Q: The target is the flagellar basal body rod protein FlgB from Deferribacterales: MNIFDKTVIKDLSFALKVNSVKNNILANNIANVDTPNYKAKKLEFSEVMKEYFSGGSKLPLMTTNDRHIKGTTDITDPNSFVRLQNNPSLRNDGNDVNLDYEMSEMAKNGIQYSMFSQIIAGKFTGLKSAIQGR

The starting minibinder is: DPAAEPALRRAYREIVRIARPAFDRVRSRHGDDPSSPPKAIRVLITAGMAIDEGEGPDQVRRMLDRLAR

In silico complex, binder last:
């Protein structure tokens, strides 16, 4: 496997990890649409990937979650980018989940995942189908 | 019902359909460059962010077509 393929697999595997973490967050928000006082969380795919490609602007001693992107922690763990949505909500039960929003985000996250996973699968399938009988 | 799963499913098929060949073309042209992230990965991630922000399939397609050049 050449250096191009190793780089592709590394970067797309991280993007898929981000998609997976985001999917879990969205699923939890949806599962708690009727849970009193539940506060929806978010993970911004754009924010995580920008930090990842900027050379991992690791600010080793800054650990604030409310700070601008400059206070970002270790980028190898997408969970470090998880934040509360802080939605204004008119619900009487203190829950701020917007189901239509969460389902839309889940569909978009699924499309991203499918795009990235097909490219990774293409790398393995293209080489292996000629040799390994797939 | 062909309209029941409309723009989202079309966007999915279109993006996947053109992303693999475009990426493979960049690999064949630039796969020997060990010192920088591949251009294709940056365009793919940018396309992913555009999907996340709600861009239509035509805009995402144009981003991926630029990748193929």
């Amino acid at each position: 496997m050449n250096i191009f393929d190793k780089t592709v697999i590394k970067d797309l595997s991280f993007a898929l990890k981000v998609n997976s973490v985001k999917n879990n967050i969205l699923a939890n928000n949806i599962a708690n649409v009727d849970t009193p006082n539940y506060k929806a969380k978010k993970l911004e795919f754009s924010e995580v990937m920008k930090e990842y490609f900027s050379g991992g602007s690791k600010l080793p001693l800054m650990t604030t979650n409310d700070r601008h992107i400059k206070g970002t922690t270790d980028i190898t763990d997408p969970n470090s980018f998880v934040r509360l949505q802080n939605n204004p909500s008119l619900r009487n039960d203190g829950n701020d989940v917007n189901l239509d929003y969460e389902m839309s985000e889940m569909a978009k996250n699924g499309i991203q995942y499918s795009m990235f996973s097909q490219i990774i699968a293409g790398k393995f399938t293209g080489l292996k189908s000629a040799i390994q009988g797939r | 019902d062909p309209a029941a799963e409309p723009a989202l499913r079309r966007a999915y098929r279109e993006i996947v359909r053109i992303a693999r060949p475009a990426f493979d073309r960049v690999r064949s042209r630039h796969g020997d460059d060990p010192s920088s992230p591949p251009k294709a990965i940056r365009v793919l991630i940018t396309a992913g962010m555009a999907i996340d922000e709600g861009e239509g399939p035509d805009q995402v397609r144009r981003m991926l077509d630029r990748l193929a050049r």

All structures and outcomes here are computed predictions, not measurements, and real binding may differ.

What do the binder mutations Phe23Trp, Arg27His and Ile51Trp do?

A: They are predicted to diminish binding, so the starting design remains the baseline. In helix 1, Phe23 rests against target Phe4, Val8 and Ile119, and Arg27 forms a salt bridge with target Asp5. In helix 2, Ile51 meets target Lys108, Ile111 and Gln112. The tryptophans may be too bulky, but the variant cannot be placed reliably enough to tell.

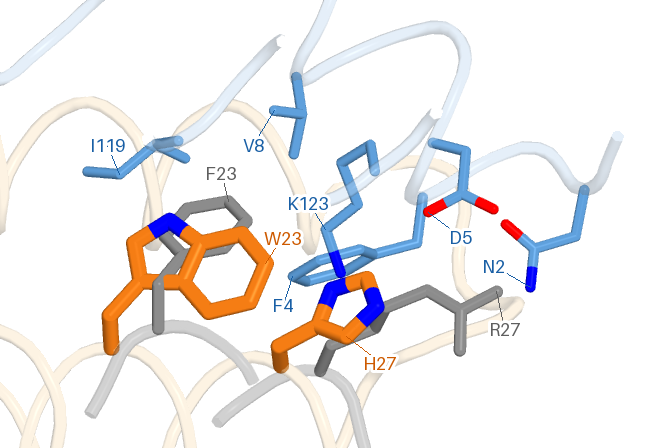
Phe23Trp and Arg27His, overlaid on the earlier pose, with old side chains gray, new ones orange and target residues, including Phe4, Asp5 and Ile119, blue. Throughout, dashed lines are the polar contacts of just the one model drawn; the text goes by what most predictions agree on, which may be fewer bonds.

Q: What about Arg27Ala with Gly31Pro?

A: Computed binding goes up, and this becomes the baseline. Ala27 keeps the contact with target Phe4, giving up the salt bridge but also removing a positive charge near target Lys123. Pro31 has no steady target contact. Reduced repulsion or a stiffer loop could explain the gain.

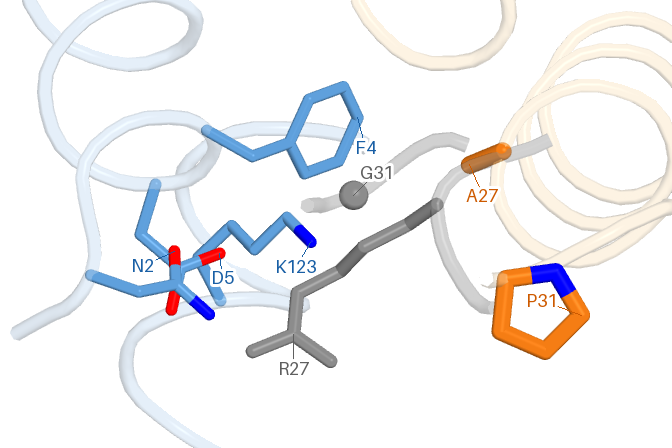
Arg27Ala and Gly31Pro with target Phe4, Asp5 and Lys123.

Q: And Ala27Ile with Met49Phe?

A: The predicted effect is strongly negative. Ala27 sits against target Phe4, while binder Met49, in helix 2, lies along target Phe45, Ser46 and Lys50. A branched chain or rigid ring may fit these spots poorly, though no dependable bound structure emerges to show it.

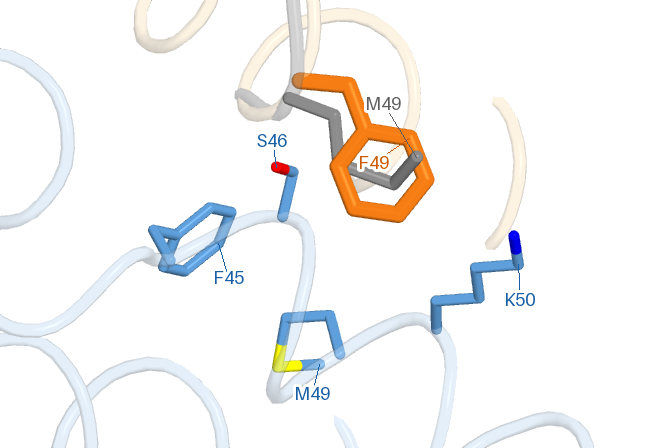
Met49Phe beside target Phe45, Ser46 and Lys50.

Q: How do Arg20Leu and Ile41Leu fare?

A: They are predicted to boost binding, and both are kept. In helix 1, Leu20 retains arginine's contact with target Ile119, plausibly a better partner for an uncharged, greasy side chain. In helix 2, Leu41 trades target Thr7 and Val8 for Leu12, still touching Asp11 and Phe53. Their separate contributions are unknown.

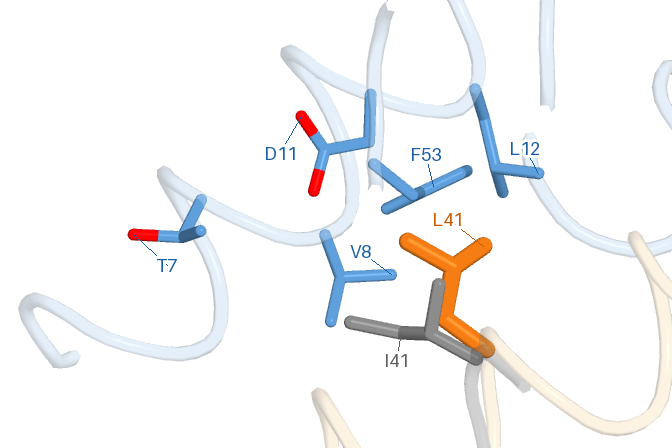
Ile41Leu among target Val8, Asp11, Leu12 and Phe53.

Q: What happens with Leu20Ile and Met49Gln?

A: Computed binding goes down sharply, and the binder's placement becomes uncertain. Isoleucine changes the shape presented to target Ile119. Glutamine puts a polar amide where methionine lay against target Phe45, perhaps sacrificing hydrophobic packing.

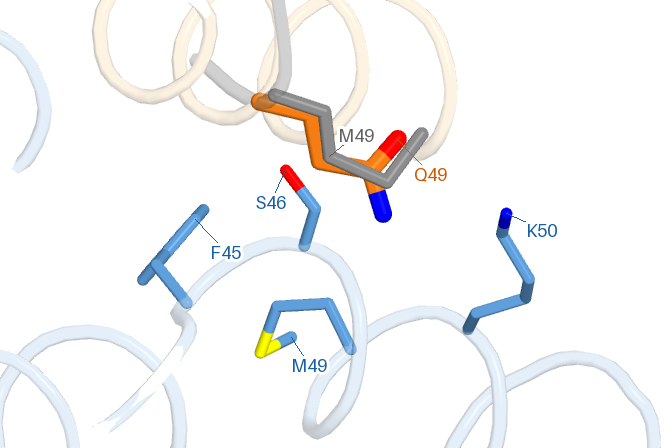
Met49Gln beside target Phe45, Ser46 and Lys50.

Q: What of Asp1His, Leu41Tyr and Asp52Lys?

A: This is expected to be a much weaker binder, with no clear docking position. Terminal Asp1 only grazed the target, and tyrosine adds bulk near target Leu12 and Phe53. Asp52, in helix 2, formed a salt bridge with target Lys22 and hydrogen bonds with target Ser46, so reversing its charge could turn attraction into repulsion.

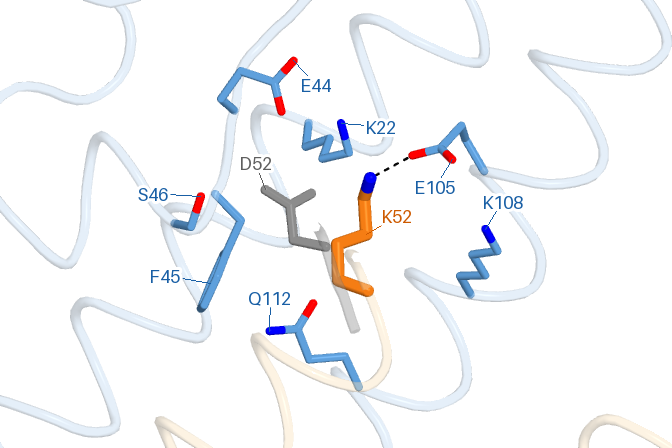
Asp52Lys with target Lys22, Ser46 and Glu105.

Q: And Phe23Tyr with Leu41Ile?

A: The predicted effect is positive, giving a new baseline. Tyr23 keeps an aromatic ring against target Ile119, and the restored Ile41 meets target Thr7, Val8 and Asp11. Binder Ala27 and Ala40 pick up contacts with target Phe4, so the benefit may come from snugger seating around that ring.

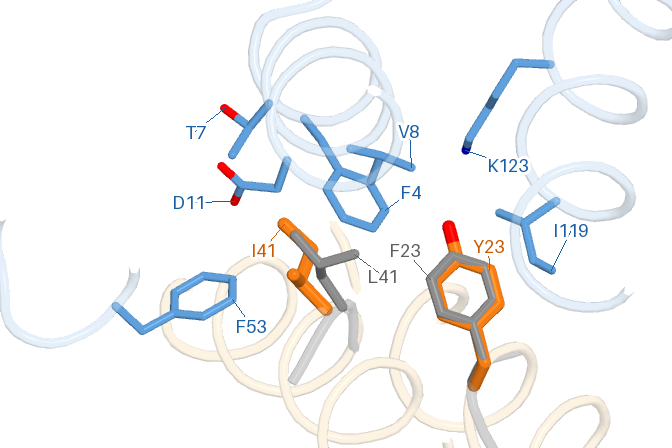
Leu41Ile and Phe23Tyr with target Phe4, Val8, Asp11 and Ile119.

Q: How about Asp1Ala, Ala40Leu and Asp52His?

A: They are predicted to diminish binding greatly, leaving the new contacts unresolved. Asp1 had no stable partner. Leucine at position 40, in helix 2, may crowd target Phe4, while histidine lacks the negative charge that paired Asp52 with target Lys22.

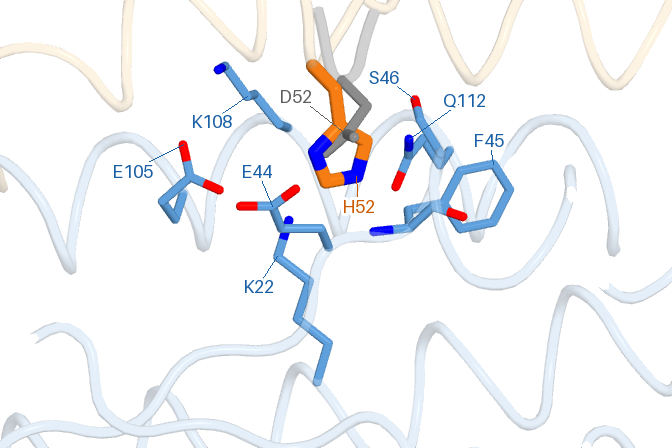
Asp52His, overlaid on the earlier pose, near target Lys22 and Ser46.

Q: What do Val16Lys and Asp52Met do?

A: Computed binding goes down steeply, with no trustworthy arrangement of the complex. Val16, in helix 1, offered a nonpolar surface to target Met115, where lysine might bury a charge. Methionine cannot reproduce Asp52's salt bridge to target Lys22. Either could be costly.

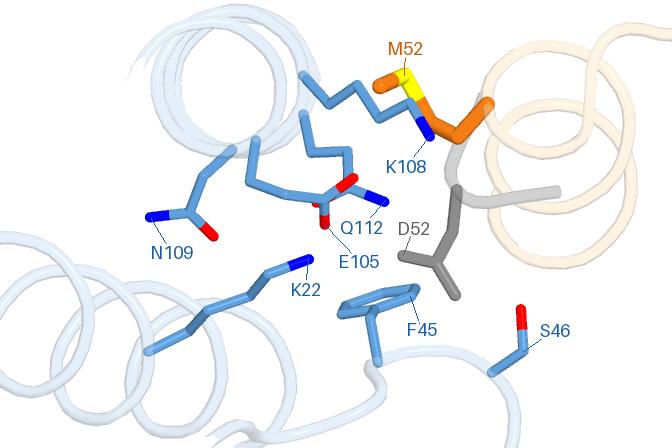
Asp52Met, overlaid on the earlier pose, near target Lys22, Phe45 and Ser46.

Q: What about Arg9Ile, Tyr12Ala and Pro34Glu?

A: This variant is expected to be a stronger binder and becomes the baseline. In helix 1, Ile9 still touches target Ala107, while Ala12 keeps target Ile111 but releases Lys108. Loop residue Glu34 newly reaches target Ile3. Binder Leu8, Arg13 and Leu20 gain contacts with target Lys108, Ile111 and Met115, respectively, though Ile41 loses some of its own. Removing the large tyrosine may let helix 1 settle closer.

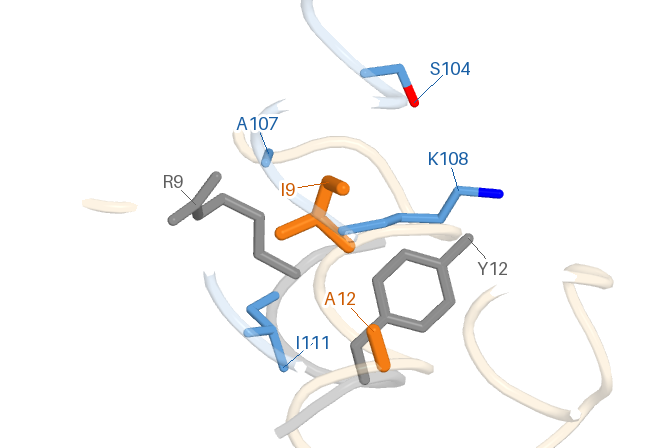
Arg9Ile and Tyr12Ala with target Ala107, Lys108 and Ile111.

Q: And Leu20Asn, Ala27Gly and Ile41Val?

A: The predicted effect is heavily negative. Leu20 covered target Met115 and Ile119, Ala27 met target Phe4, and Ile41 met target Val8 and Leu12. Each mutation removes nonpolar surface, a plausible cause, although the variant's binding geometry is uncertain.

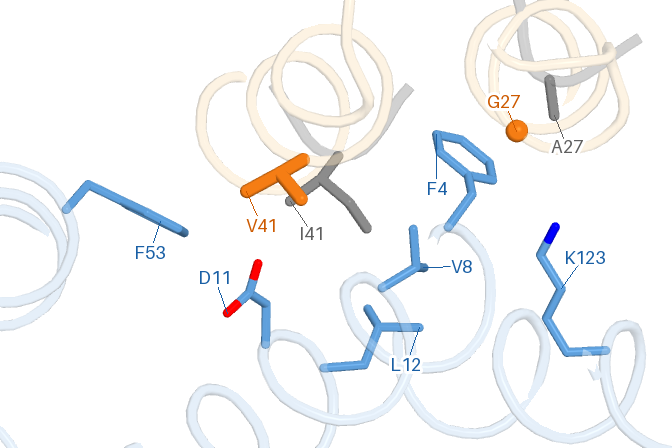
Ile41Val and Ala27Gly with target Phe4, Val8 and Leu12.

Q: How do Ala27Ser and Asp52Glu compare?

A: Computed binding is essentially unchanged, so the baseline stays. Ser27 only brushes target Phe4. Glu52 preserves the salt bridge to target Lys22 and the hydrogen bonds to Ser46, adding one to the target's Phe45 backbone. Either acid seems acceptable here, though a gain and a loss could be cancelling.

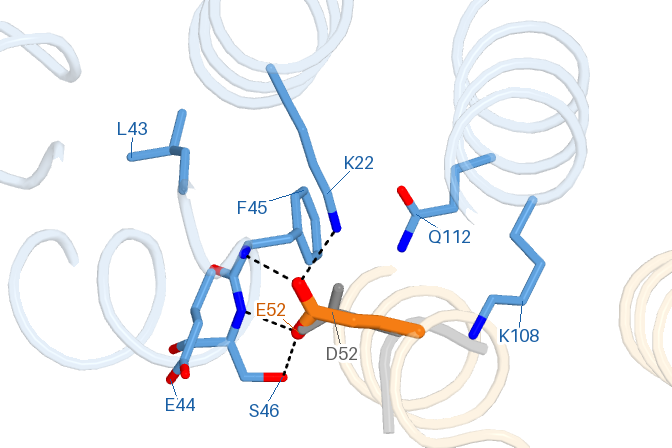
Asp52Glu with target Lys22, Phe45 and Ser46.

Q: What comes of Ile9Tyr, Tyr23Val and Ala47Ile?

A: They are predicted to diminish binding severely. Tyr9 adds a contact with target Ile111, and Ile47, in helix 2, touches target Met115 as alanine did. However, Val23 hardly reaches target Ile119, and binder Ala27 loses target Phe4. Losing the ring at 23 or crowding at 47 may outweigh the additions.

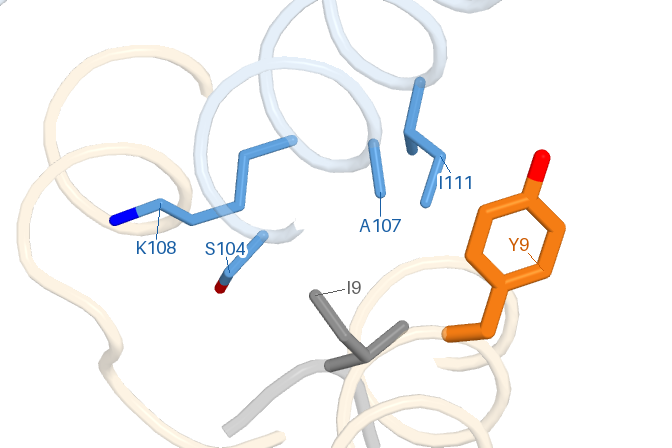
Ile9Tyr beside target Ala107 and Ile111.

Q: And Asp33Glu with Ile51Phe?

A: This is expected to be a far weaker binder. Loop residue Asp33 leaned on target Phe4, which Glu33 scarcely contacts. Phe51 shifts packing from target Lys108 to Ile111, keeping Gln112, and binder Glu53 loses its hydrogen bond to target Ser46. These modest changes do not fully explain so large a drop.

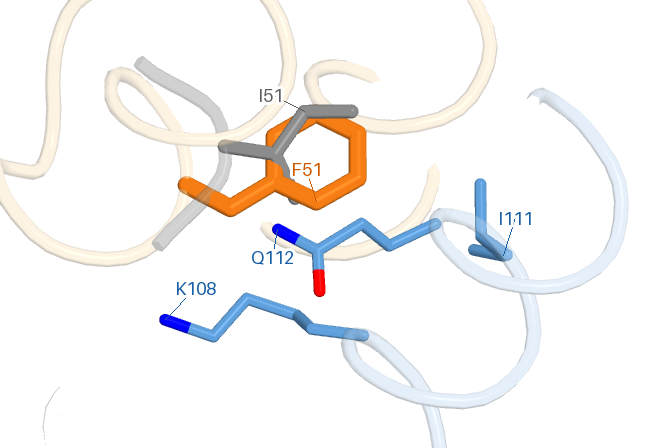
Ile51Phe among target Lys108, Ile111 and Gln112.

Q: What about Ile51His and Glu53His?

A: Computed binding goes down a long way, without a well-defined complex. Ile51 lay against target Lys108 and Gln112, while Glu53, also in helix 2, hydrogen-bonded to target Ser46 and paired with target Lys50. Histidine probably replaces neither the aliphatic packing nor the negative charge.

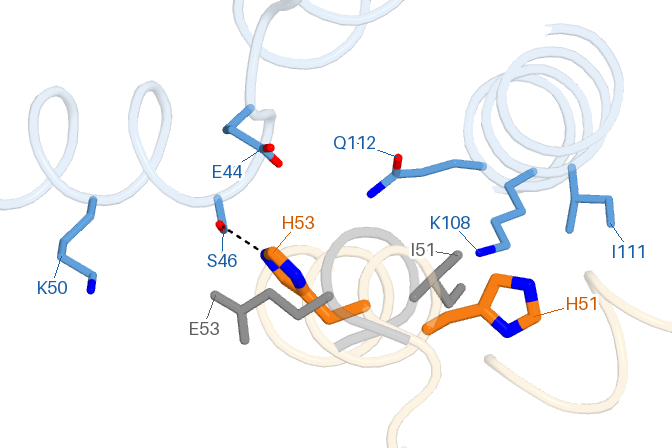
Ile51His and Glu53His with target Ser46, Lys50, Lys108 and Gln112.

Q: How do Arg13Asp, Leu20Phe and Pro38Ala fare?

A: The predicted effect is negative. Phe20 keeps target Met115 and Ile119 and adds Gln118. But Asp13, in helix 1, nearly loses arginine's contact with target Ile111, and loop residue Ala38 gives up proline's hold on target Phe4 and Thr7. Shortening those side chains may cost more than the ring supplies.

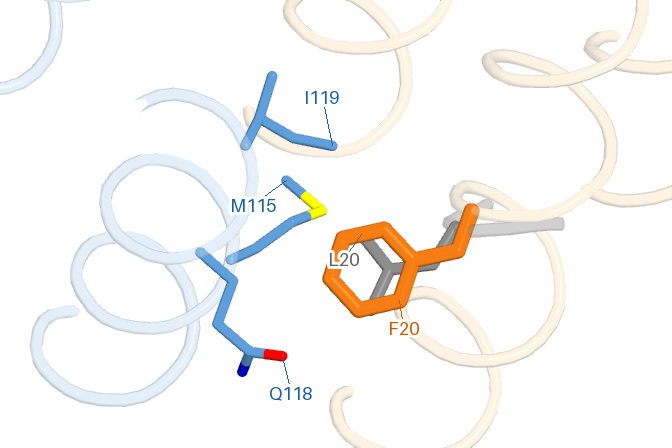
Leu20Phe beside target Met115, Gln118 and Ile119.

Q: Which design is best overall?

A: The one carrying Arg9Ile, Tyr12Ala, Arg20Leu, Phe23Tyr, Arg27Ala, Gly31Pro and Pro34Glu. Its predicted binding is far better than the starting design's, and its interface is modelled with confidence.

Its sequence is: DPAAEPALIRAAREIVRIALPAYDRVASRHPDDESSPPKAIRVLITAGMAIDEGEGPDQVRRMLDRLAR

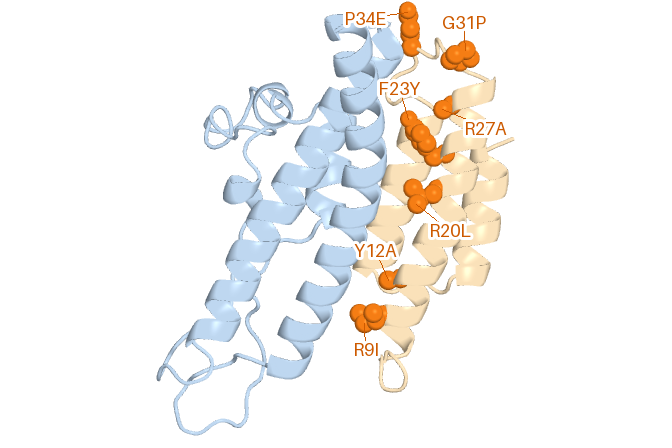
The final complex, with the target pale blue, the binder pale orange and side chains that differ from the start as orange spheres.

Q: What does this target want from a binder?

A: The predictions favor a hydrophobic face with acids at one edge. Binder Val16, Leu20, aromatic Tyr23 and Leu44 cover the target's Met115 and Ile119 patch. Ile41 meets target Val8 and Leu12, Ile45 meets target Phe53 and Phe116, flexible Met49 lies along target Phe45, and aliphatic Ile51 sits against target Lys108 and Gln112. Alanine appears to suit binder positions 12, 27, 40 and 47, while acids at 52 and 53 pair with target Lys22 and Lys50.

They disfavor losing those acids, placing rings at 49 or 51, enlarging the alanines substantially, making 16, 20 or 49 polar, and trimming 13, 23 or 38. Because every variant combines mutations, these preferences for individual positions remain inferences.